A minibinder for a Chloroflexota nucleoside 2-deoxyribosyltransferase

Target enzyme: MKVYLAARFTRRKEMQAYAEELIALGHGVTARWVTGPPQSSHHPDQVSGHSLAYEERVSVEDLKDVADADCIICFSEQPRETNTRGGRHVEFGLAVAADKRIILVGPRENVFHFLPVVENFRDWAALRKLLGAERAAAR

Starting binder: MPKYRNFREYLLAEGLITEAQAEELFGPAIEADEPFYDDLKRNVERRAKALGISPEEFFRLVLAQ

Backbone model:
Amino acid sequence: MKVYLAARFTRRKEMQAYAEELIALGHGVTARWVTGPPQSSHHPDQVSGHSLAYEERVSVEDLKDVADADCIICFSEQPRETNTRGGRHVEFGLAVAADKRIILVGPRENVFHFLPVVENFRDWAALRKLLGAERAAAR
Amino acid sequence: MPKYRNFREYLLAEGLITEAQAEELFGPAIEADEPFYDDLKRNVERRAKALGISPEEFFRLVLAQ
């Protein structure tokens, strides 16, 4: 599968580790915000110099990366978390509308996370076990 | 008529997993129903169907990971 990773930006390092595990399982990762070099990502230490043109470019890139994926893995936050930008919810909605495989890791944050199509997992370890089993069964 | 409250309880009662495997799959035991207990069942059944194998065989592969 080609996989897009959707999460709050402060979890970028965590997503990089998961991207490595996905690649080891034979998947591709389309999320340039995770796997790209610092100048092509939403890296926090570049925010102070960011222009409107930069934000326009990275937002277009993120939408294209979602469109190119077969599957989205969305990482939720605790319901009371208030300091997120929310772009991951837009990416979730676009993937649902395009009939992609929808995986949610963590608690359901909103009513759309209850959609029957959503594969919800408690944590990454639980998801990794299922993805590993899928690879084993494909042999 | 007795039904298991969730997938975790079913697997333990049927001797299909150990307490240690249950903790690995579902996390620490809790007194209340946890939504993730039945999510795993639905996820296994959906993927087994898509792969064309029985849910029992696919679950064995999950346990082996």

The site comprises the target's strand and loop residues around Asn120 and a neighboring helix bearing Lys129, Ala133 and Glu134. Binder helix 3 crosses the former and helix 4 lies along the latter. Below, residues numbered up to 65 are the binder's, and those above 100 the target's. All structures and binding effects are model predictions, and experiments might disagree.

The first variant, Phe36→Met + Asp39→Glu + Arg42→Glu, is predicted to be strongly deleterious. In the starting design, Phe36 rests against target Gly106 and Asn120 through Arg122, while Asp39 forms a salt bridge with Arg108. Removing the ring and lengthening the acid may disturb both, but no reliable binding mode emerges to show how.

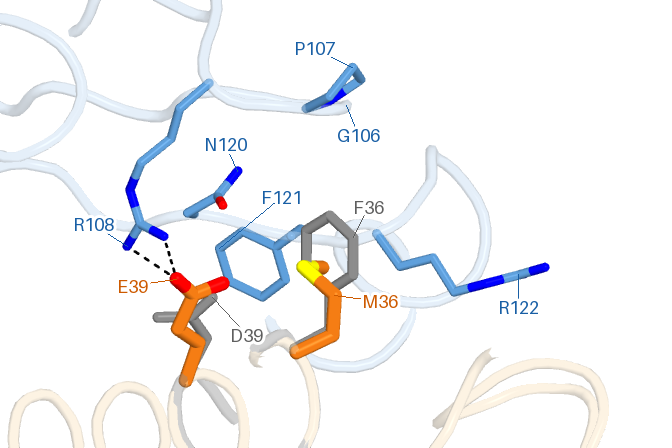
Phe36→Met and Asp39→Glu near Arg108, Phe121 and Arg122, with old side chains gray, new ones orange and target residues blue. Dashes in these pictures mark polar contacts in a single prediction; the description keeps to bonds found in a majority of the models.

Phe36→His + Asn43→Glu + Arg46→His ranks far lower, and its placement is uncertain. Asn43 normally hydrogen-bonds to the backbone of Asn120, and Arg46 to that of Pro116 and Val117. Glutamate would bring like charge near target Glu119, and histidine lacks arginine's reach.

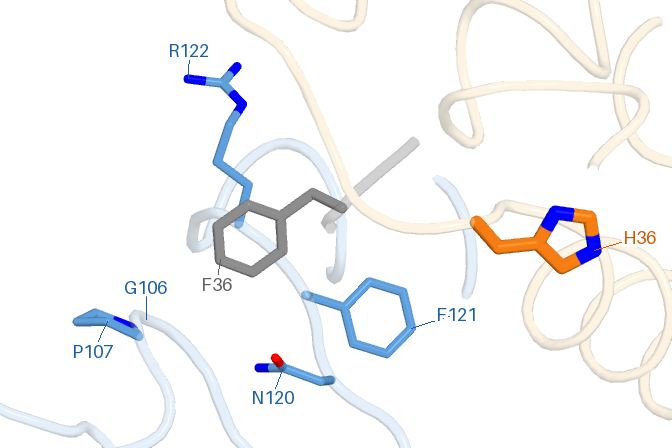
Phe36→His, overlaid on the earlier pose, near Gly106, Phe121 and Arg122.

Asp39→Gln + Arg46→Gln + Leu63→Lys is computed to be highly unfavorable. Leu63 only grazes Lys129, so neutralizing the Arg108 partner and shortening a backbone-binding side chain are likelier causes, though no dependable complex confirms this.

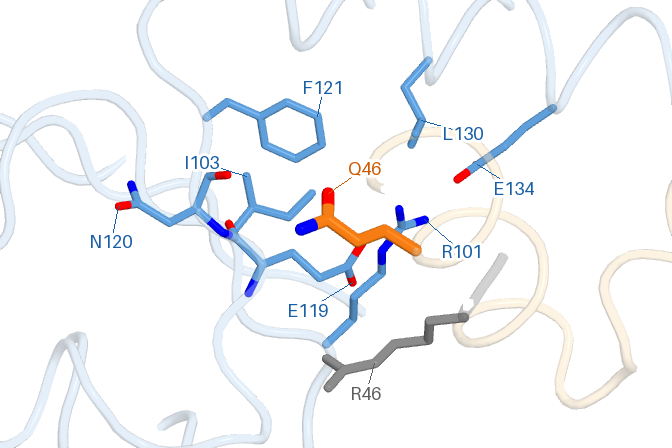
Arg46→Gln, overlaid on the earlier pose, near Arg101, Glu119 and Asn120.

With Phe36→Tyr + Leu61→Tyr + Leu63→Val, the design ranks much lower and finds no convincing fit. Leu61 covers Ala133 and Ala137 on the target helix, where tyrosine may be awkwardly large, but the swaps cannot be judged separately.

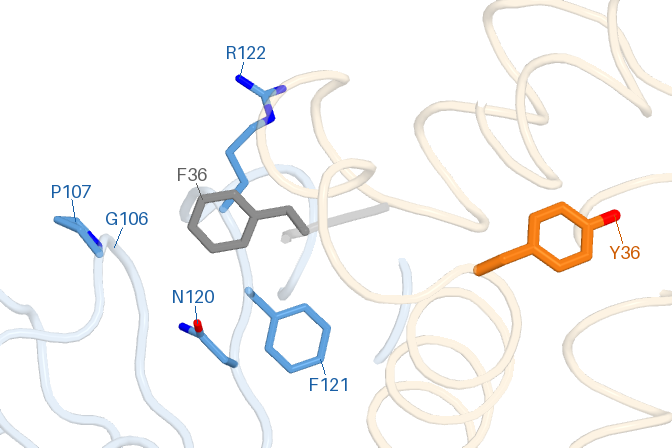
Phe36→Tyr, overlaid on the earlier pose, near Gly106, Phe121 and Arg122.

Phe7→Leu + Asn43→Tyr + Leu61→Ala is predicted to be severely deleterious, leaving the docking unresolved. Phe7 has no lasting target contact. The other swaps remove the amide beside Asn120 and most of the side chain covering the two alanines.

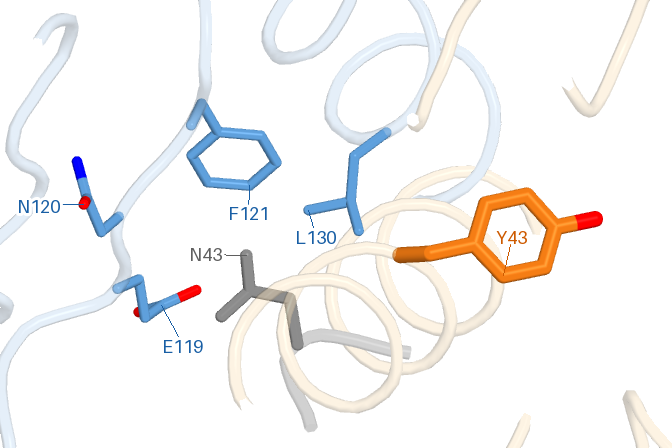
Asn43→Tyr, overlaid on the earlier pose, near Glu119, Asn120 and Phe121.

The variant Phe36→Trp + Asn43→Leu + Phe58→Leu ranks far below the start. No trustworthy arrangement results. Leucine's side chain cannot hydrogen-bond at 43, and at 58 it offers less surface to Leu130, Ala133 and Glu134; the larger ring at 36 may also matter.

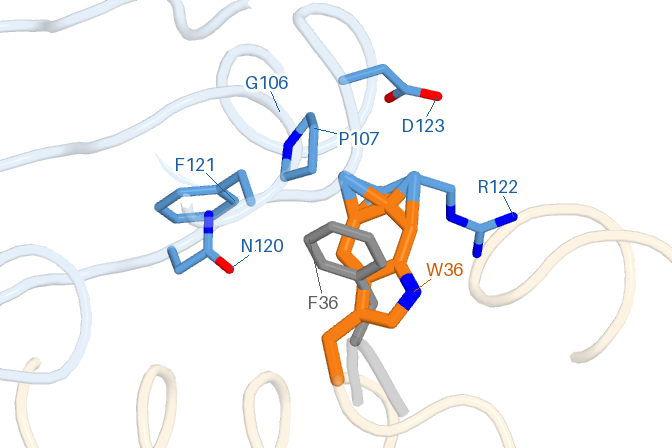
Phe36→Trp near Gly106, Phe121 and Arg122.

Leu51→Asn + Phe59→Leu is computed to be favorable and becomes the running best. Residue 51 moves from Glu134 to Ala137, and binder Arg47 gains a salt bridge with Glu134, perhaps because leucine no longer crowds that acid. Asn43 loses touch with Glu119, and residue 59 remains outside the interface.

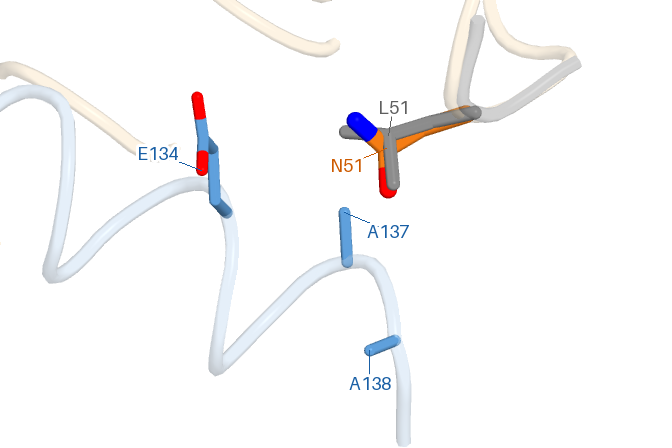
Leu51→Asn near Glu134, Ala137 and Ala138.

Glu24→Asp + Asn43→His + Gln65→Leu ranks far lower than this running best, without a credible bound geometry. The shorter acid may miss the salt bridge Glu24 makes with Lys129, and histidine may fit poorly beside Asn120. Gln65, lying against Lys129, Gly132 and Ala133, also loses its polar tip.

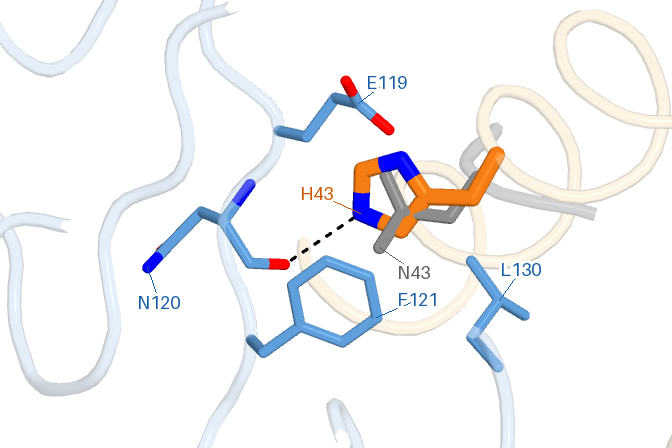
Asn43→His near Glu119, Asn120 and Phe121.

Asp33→Asn + Asn51→Phe + Val62→Ile is predicted to be beneficial, and all three swaps are retained. Asn33 newly touches Arg122, Phe51 spreads over Glu134, Ala137 and Ala138, and Ile62 exchanges Lys129 for Leu130 while keeping Ala133. Broader nonpolar coverage of the helix plausibly outweighs Arg47's lost salt bridge with Glu119.

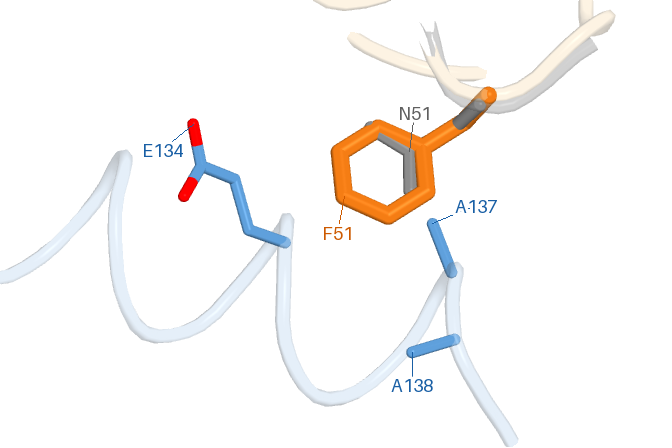
Asn51→Phe near Glu134, Ala137 and Ala138.

Phe26→Met + Ile30→Ser + Phe36→Tyr ranks higher and becomes the running best. Residue 26 loses a backbone hydrogen bond to Arg122, but Asn33 now hydrogen-bonds to that arginine, and Ile62 reaches Lys129. Tyr36 keeps only Phe121 and Arg122 as partners, while residue 30 stays clear of the target. These shifts do not clearly explain the gain. They do accommodate Tyr36, so its earlier failure probably reflects the accompanying swaps or background.

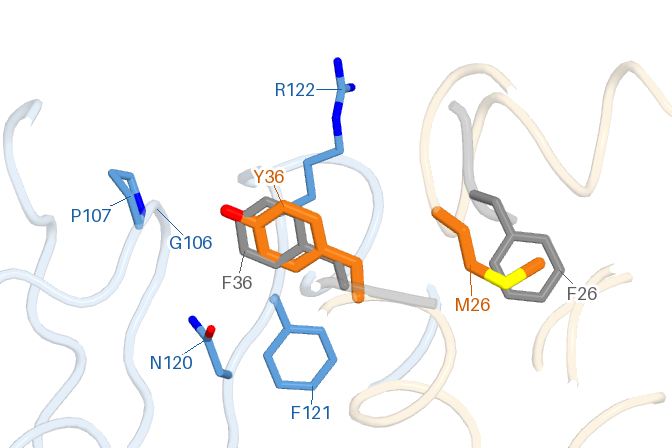
Phe36→Tyr and Phe26→Met near Asn120, Phe121 and Arg122.

Arg60→Gln + Leu63→Val is predicted to be neutral and is not adopted. Neither helix 4 position holds a persistent target contact before or after.

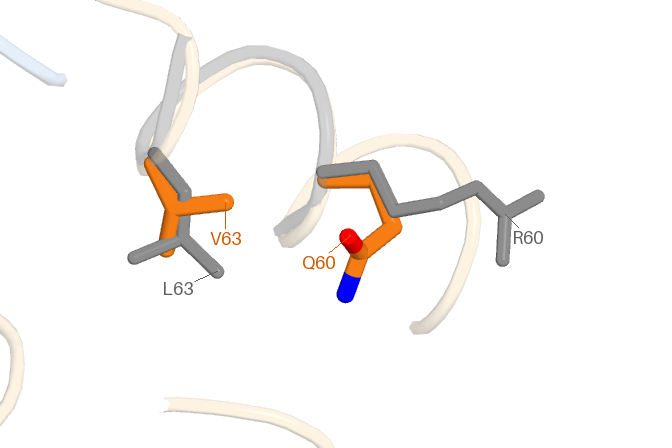
Arg60→Gln and Leu63→Val, with no target residue close enough to draw.

Gly27→Tyr + Pro35→Glu + Asp39→His is computed to be very unfavorable, with no settled placement. The charged partner of Arg108 disappears. Gly27 and Pro35 merely brush Arg122 and Arg108, respectively, but their distinctive backbone preferences may shape the approach to helix 3.

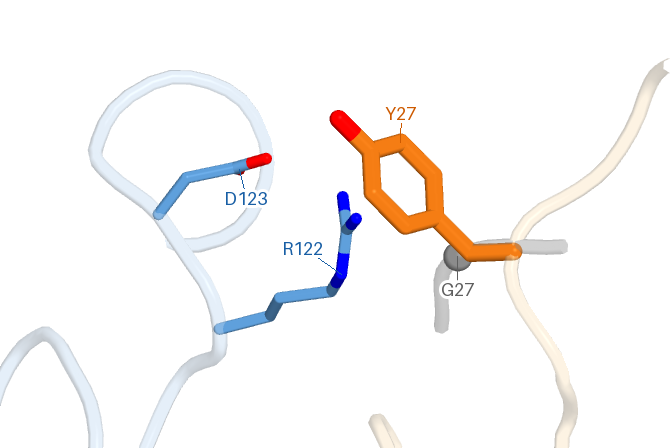
Gly27→Tyr, overlaid on the earlier pose, near Arg122 and Asp123.

Tyr37→Phe + Leu63→Val ranks much lower. Neither position steadily touches the target, yet the Asn33–Arg122 and Arg46–Val117 hydrogen bonds vanish. Since Val63 was tolerated in the neutral pair, suspicion falls on the missing Tyr37 hydroxyl, which may help position helix 3.

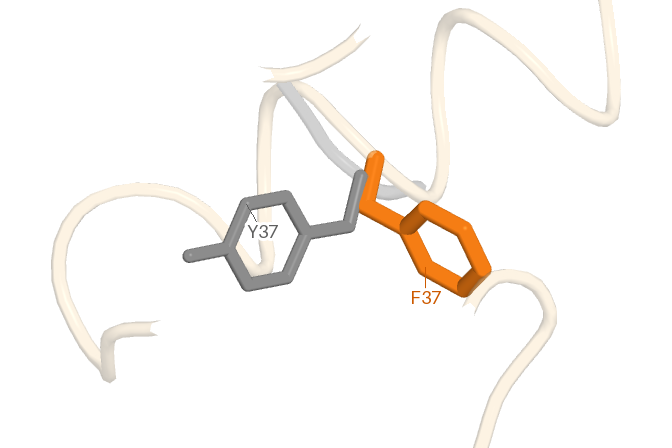
Tyr37→Phe, with no target residue within drawing range.

Glu23→Asp + Lys41→Gln + Ala50→Val ranks about level with the running best, which stays. All three original residues lie outside the interface, and afterward only Asp23 approaches the target, skimming Arg122.

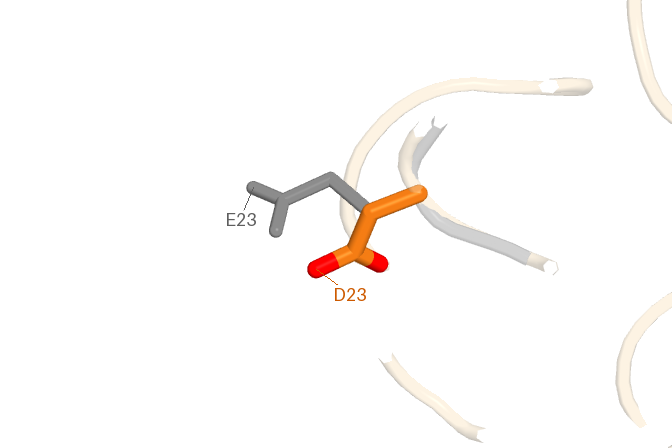
Glu23→Asp, with no nearby target residue drawn.

Asn43→Lys + Leu61→Tyr + Ile62→Trp is predicted to be strongly deleterious. All three positions keep their partners, including the hydrogen bond to Asn120, and Trp62 adds Phe121. However, binder Tyr36 loses Phe121, Asn33 loses its bond to Arg122, and Glu24 no longer nestles against Lys129. The added bulk may displace these neighbors.

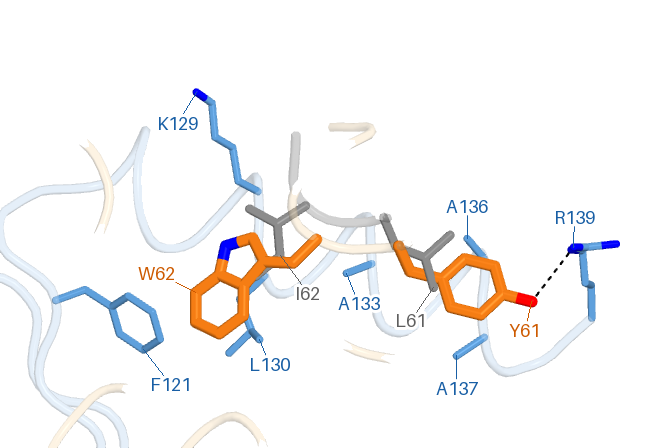
Ile62→Trp and Leu61→Tyr near Phe121, Leu130, Ala133 and Ala137.

For Asp39→Glu + Asn43→Lys + Arg47→Phe, the computed effect is highly unfavorable, and the orientation is indeterminate. Phenylalanine cannot reproduce Arg47's salt bridge with Glu134, and longer side chains at 39 and 43 may fit poorly around Arg108 and Asn120.

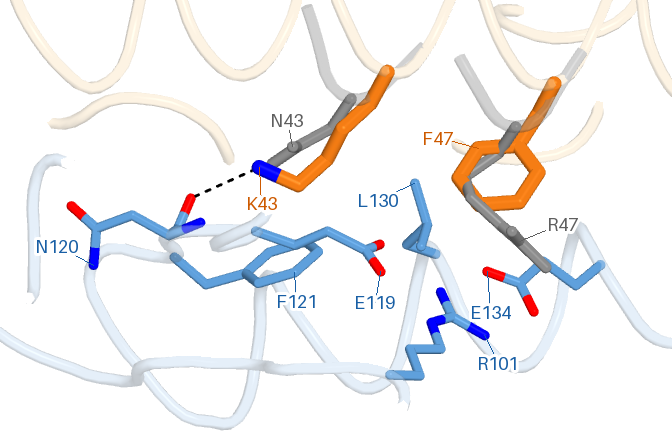
Asn43→Lys and Arg47→Phe near Glu119, Asn120 and Glu134.

Arg46→Val + Arg47→Tyr + Ile62→Gln ranks far lower. Tyr47 hydrogen-bonds to Arg101 and Glu119 but forfeits the Glu134 salt bridge, and Gln62 loses Lys129. Val46 makes neither of arginine's backbone bonds, while Asn43 lets go of Glu119, Asn120 and Phe121, suggesting that the middle of helix 3 loosens.

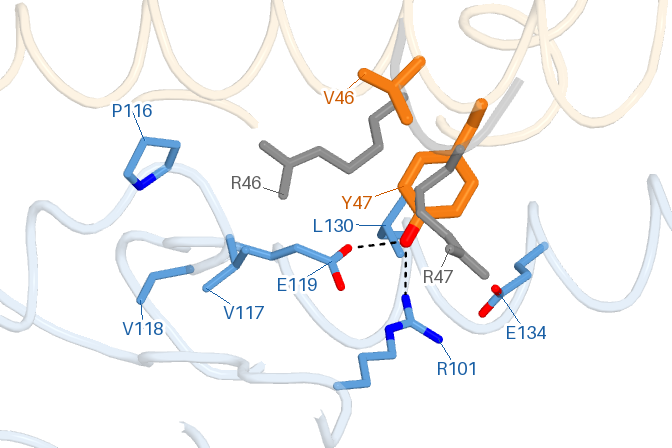
Arg47→Tyr and Arg46→Val near Arg101, Pro116, Val117, Glu119 and Glu134.

Gly27→Tyr + Ile62→Asp + Gln65→Tyr is predicted to be severely deleterious and yields no secure complex. Aspartate would put charge against nonpolar Leu130 and Ala133, and the tyrosines may crowd the binder's loop and C-terminus.

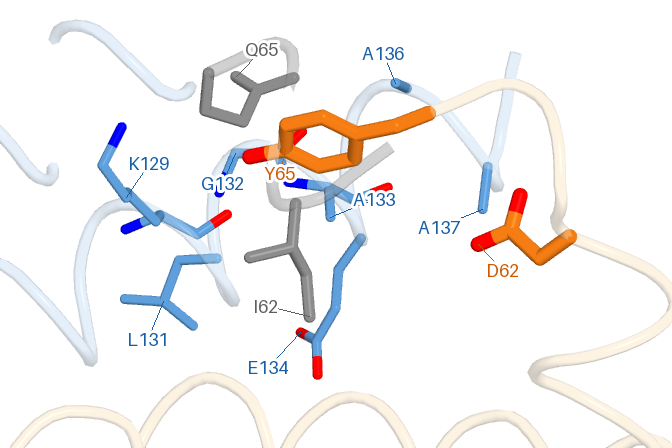
Gln65→Tyr and Ile62→Asp, overlaid on the earlier pose, near Lys129, Gly132 and Ala133.

The best design carries Phe26→Met + Ile30→Ser + Asp33→Asn + Phe36→Tyr + Leu51→Phe + Phe59→Leu + Val62→Ile. It ranks far higher than the start, with a confidently modelled interface.

Final binder: MPKYRNFREYLLAEGLITEAQAEELMGPASEANEPYYDDLKRNVERRAKAFGISPEEFLRLILAQ

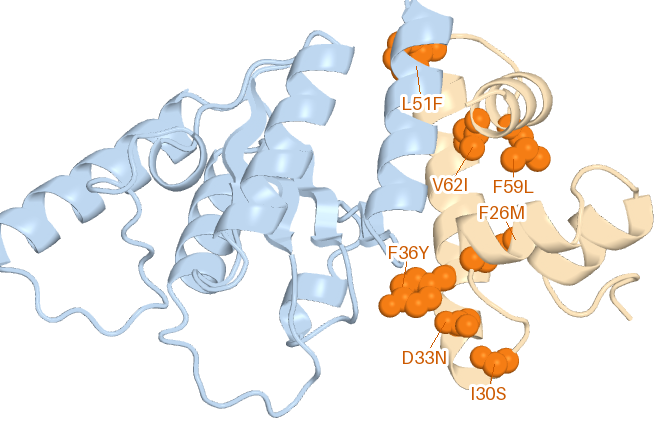
The final complex, with the target pale blue, the binder pale orange and side chains that differ from the start as orange spheres.

Because swaps came in groups, preferences at single positions remain inferences. Along the target's strand and loops, the predictions favor precise polar partners: Asp39 for Arg108, the compact amide of Asn43 for the Asn120 backbone, and the long Arg46 for the Pro116 and Val117 backbone. Asn33 and an aromatic Tyr36 attend Arg122, with Tyr37 apparently giving indirect support.

Along the target helix, they favor nonpolar coverage of Leu130 and the alanines, using rings at 51 and 58 and medium aliphatic side chains at 61 and 62. Glu24 and Arg47 supply opposite charges for Lys129 and Glu134. The predictions argue against replacing residue 39, 43, 46 or 47, putting bulky rings at 27, 61 or 62, or making position 62 polar.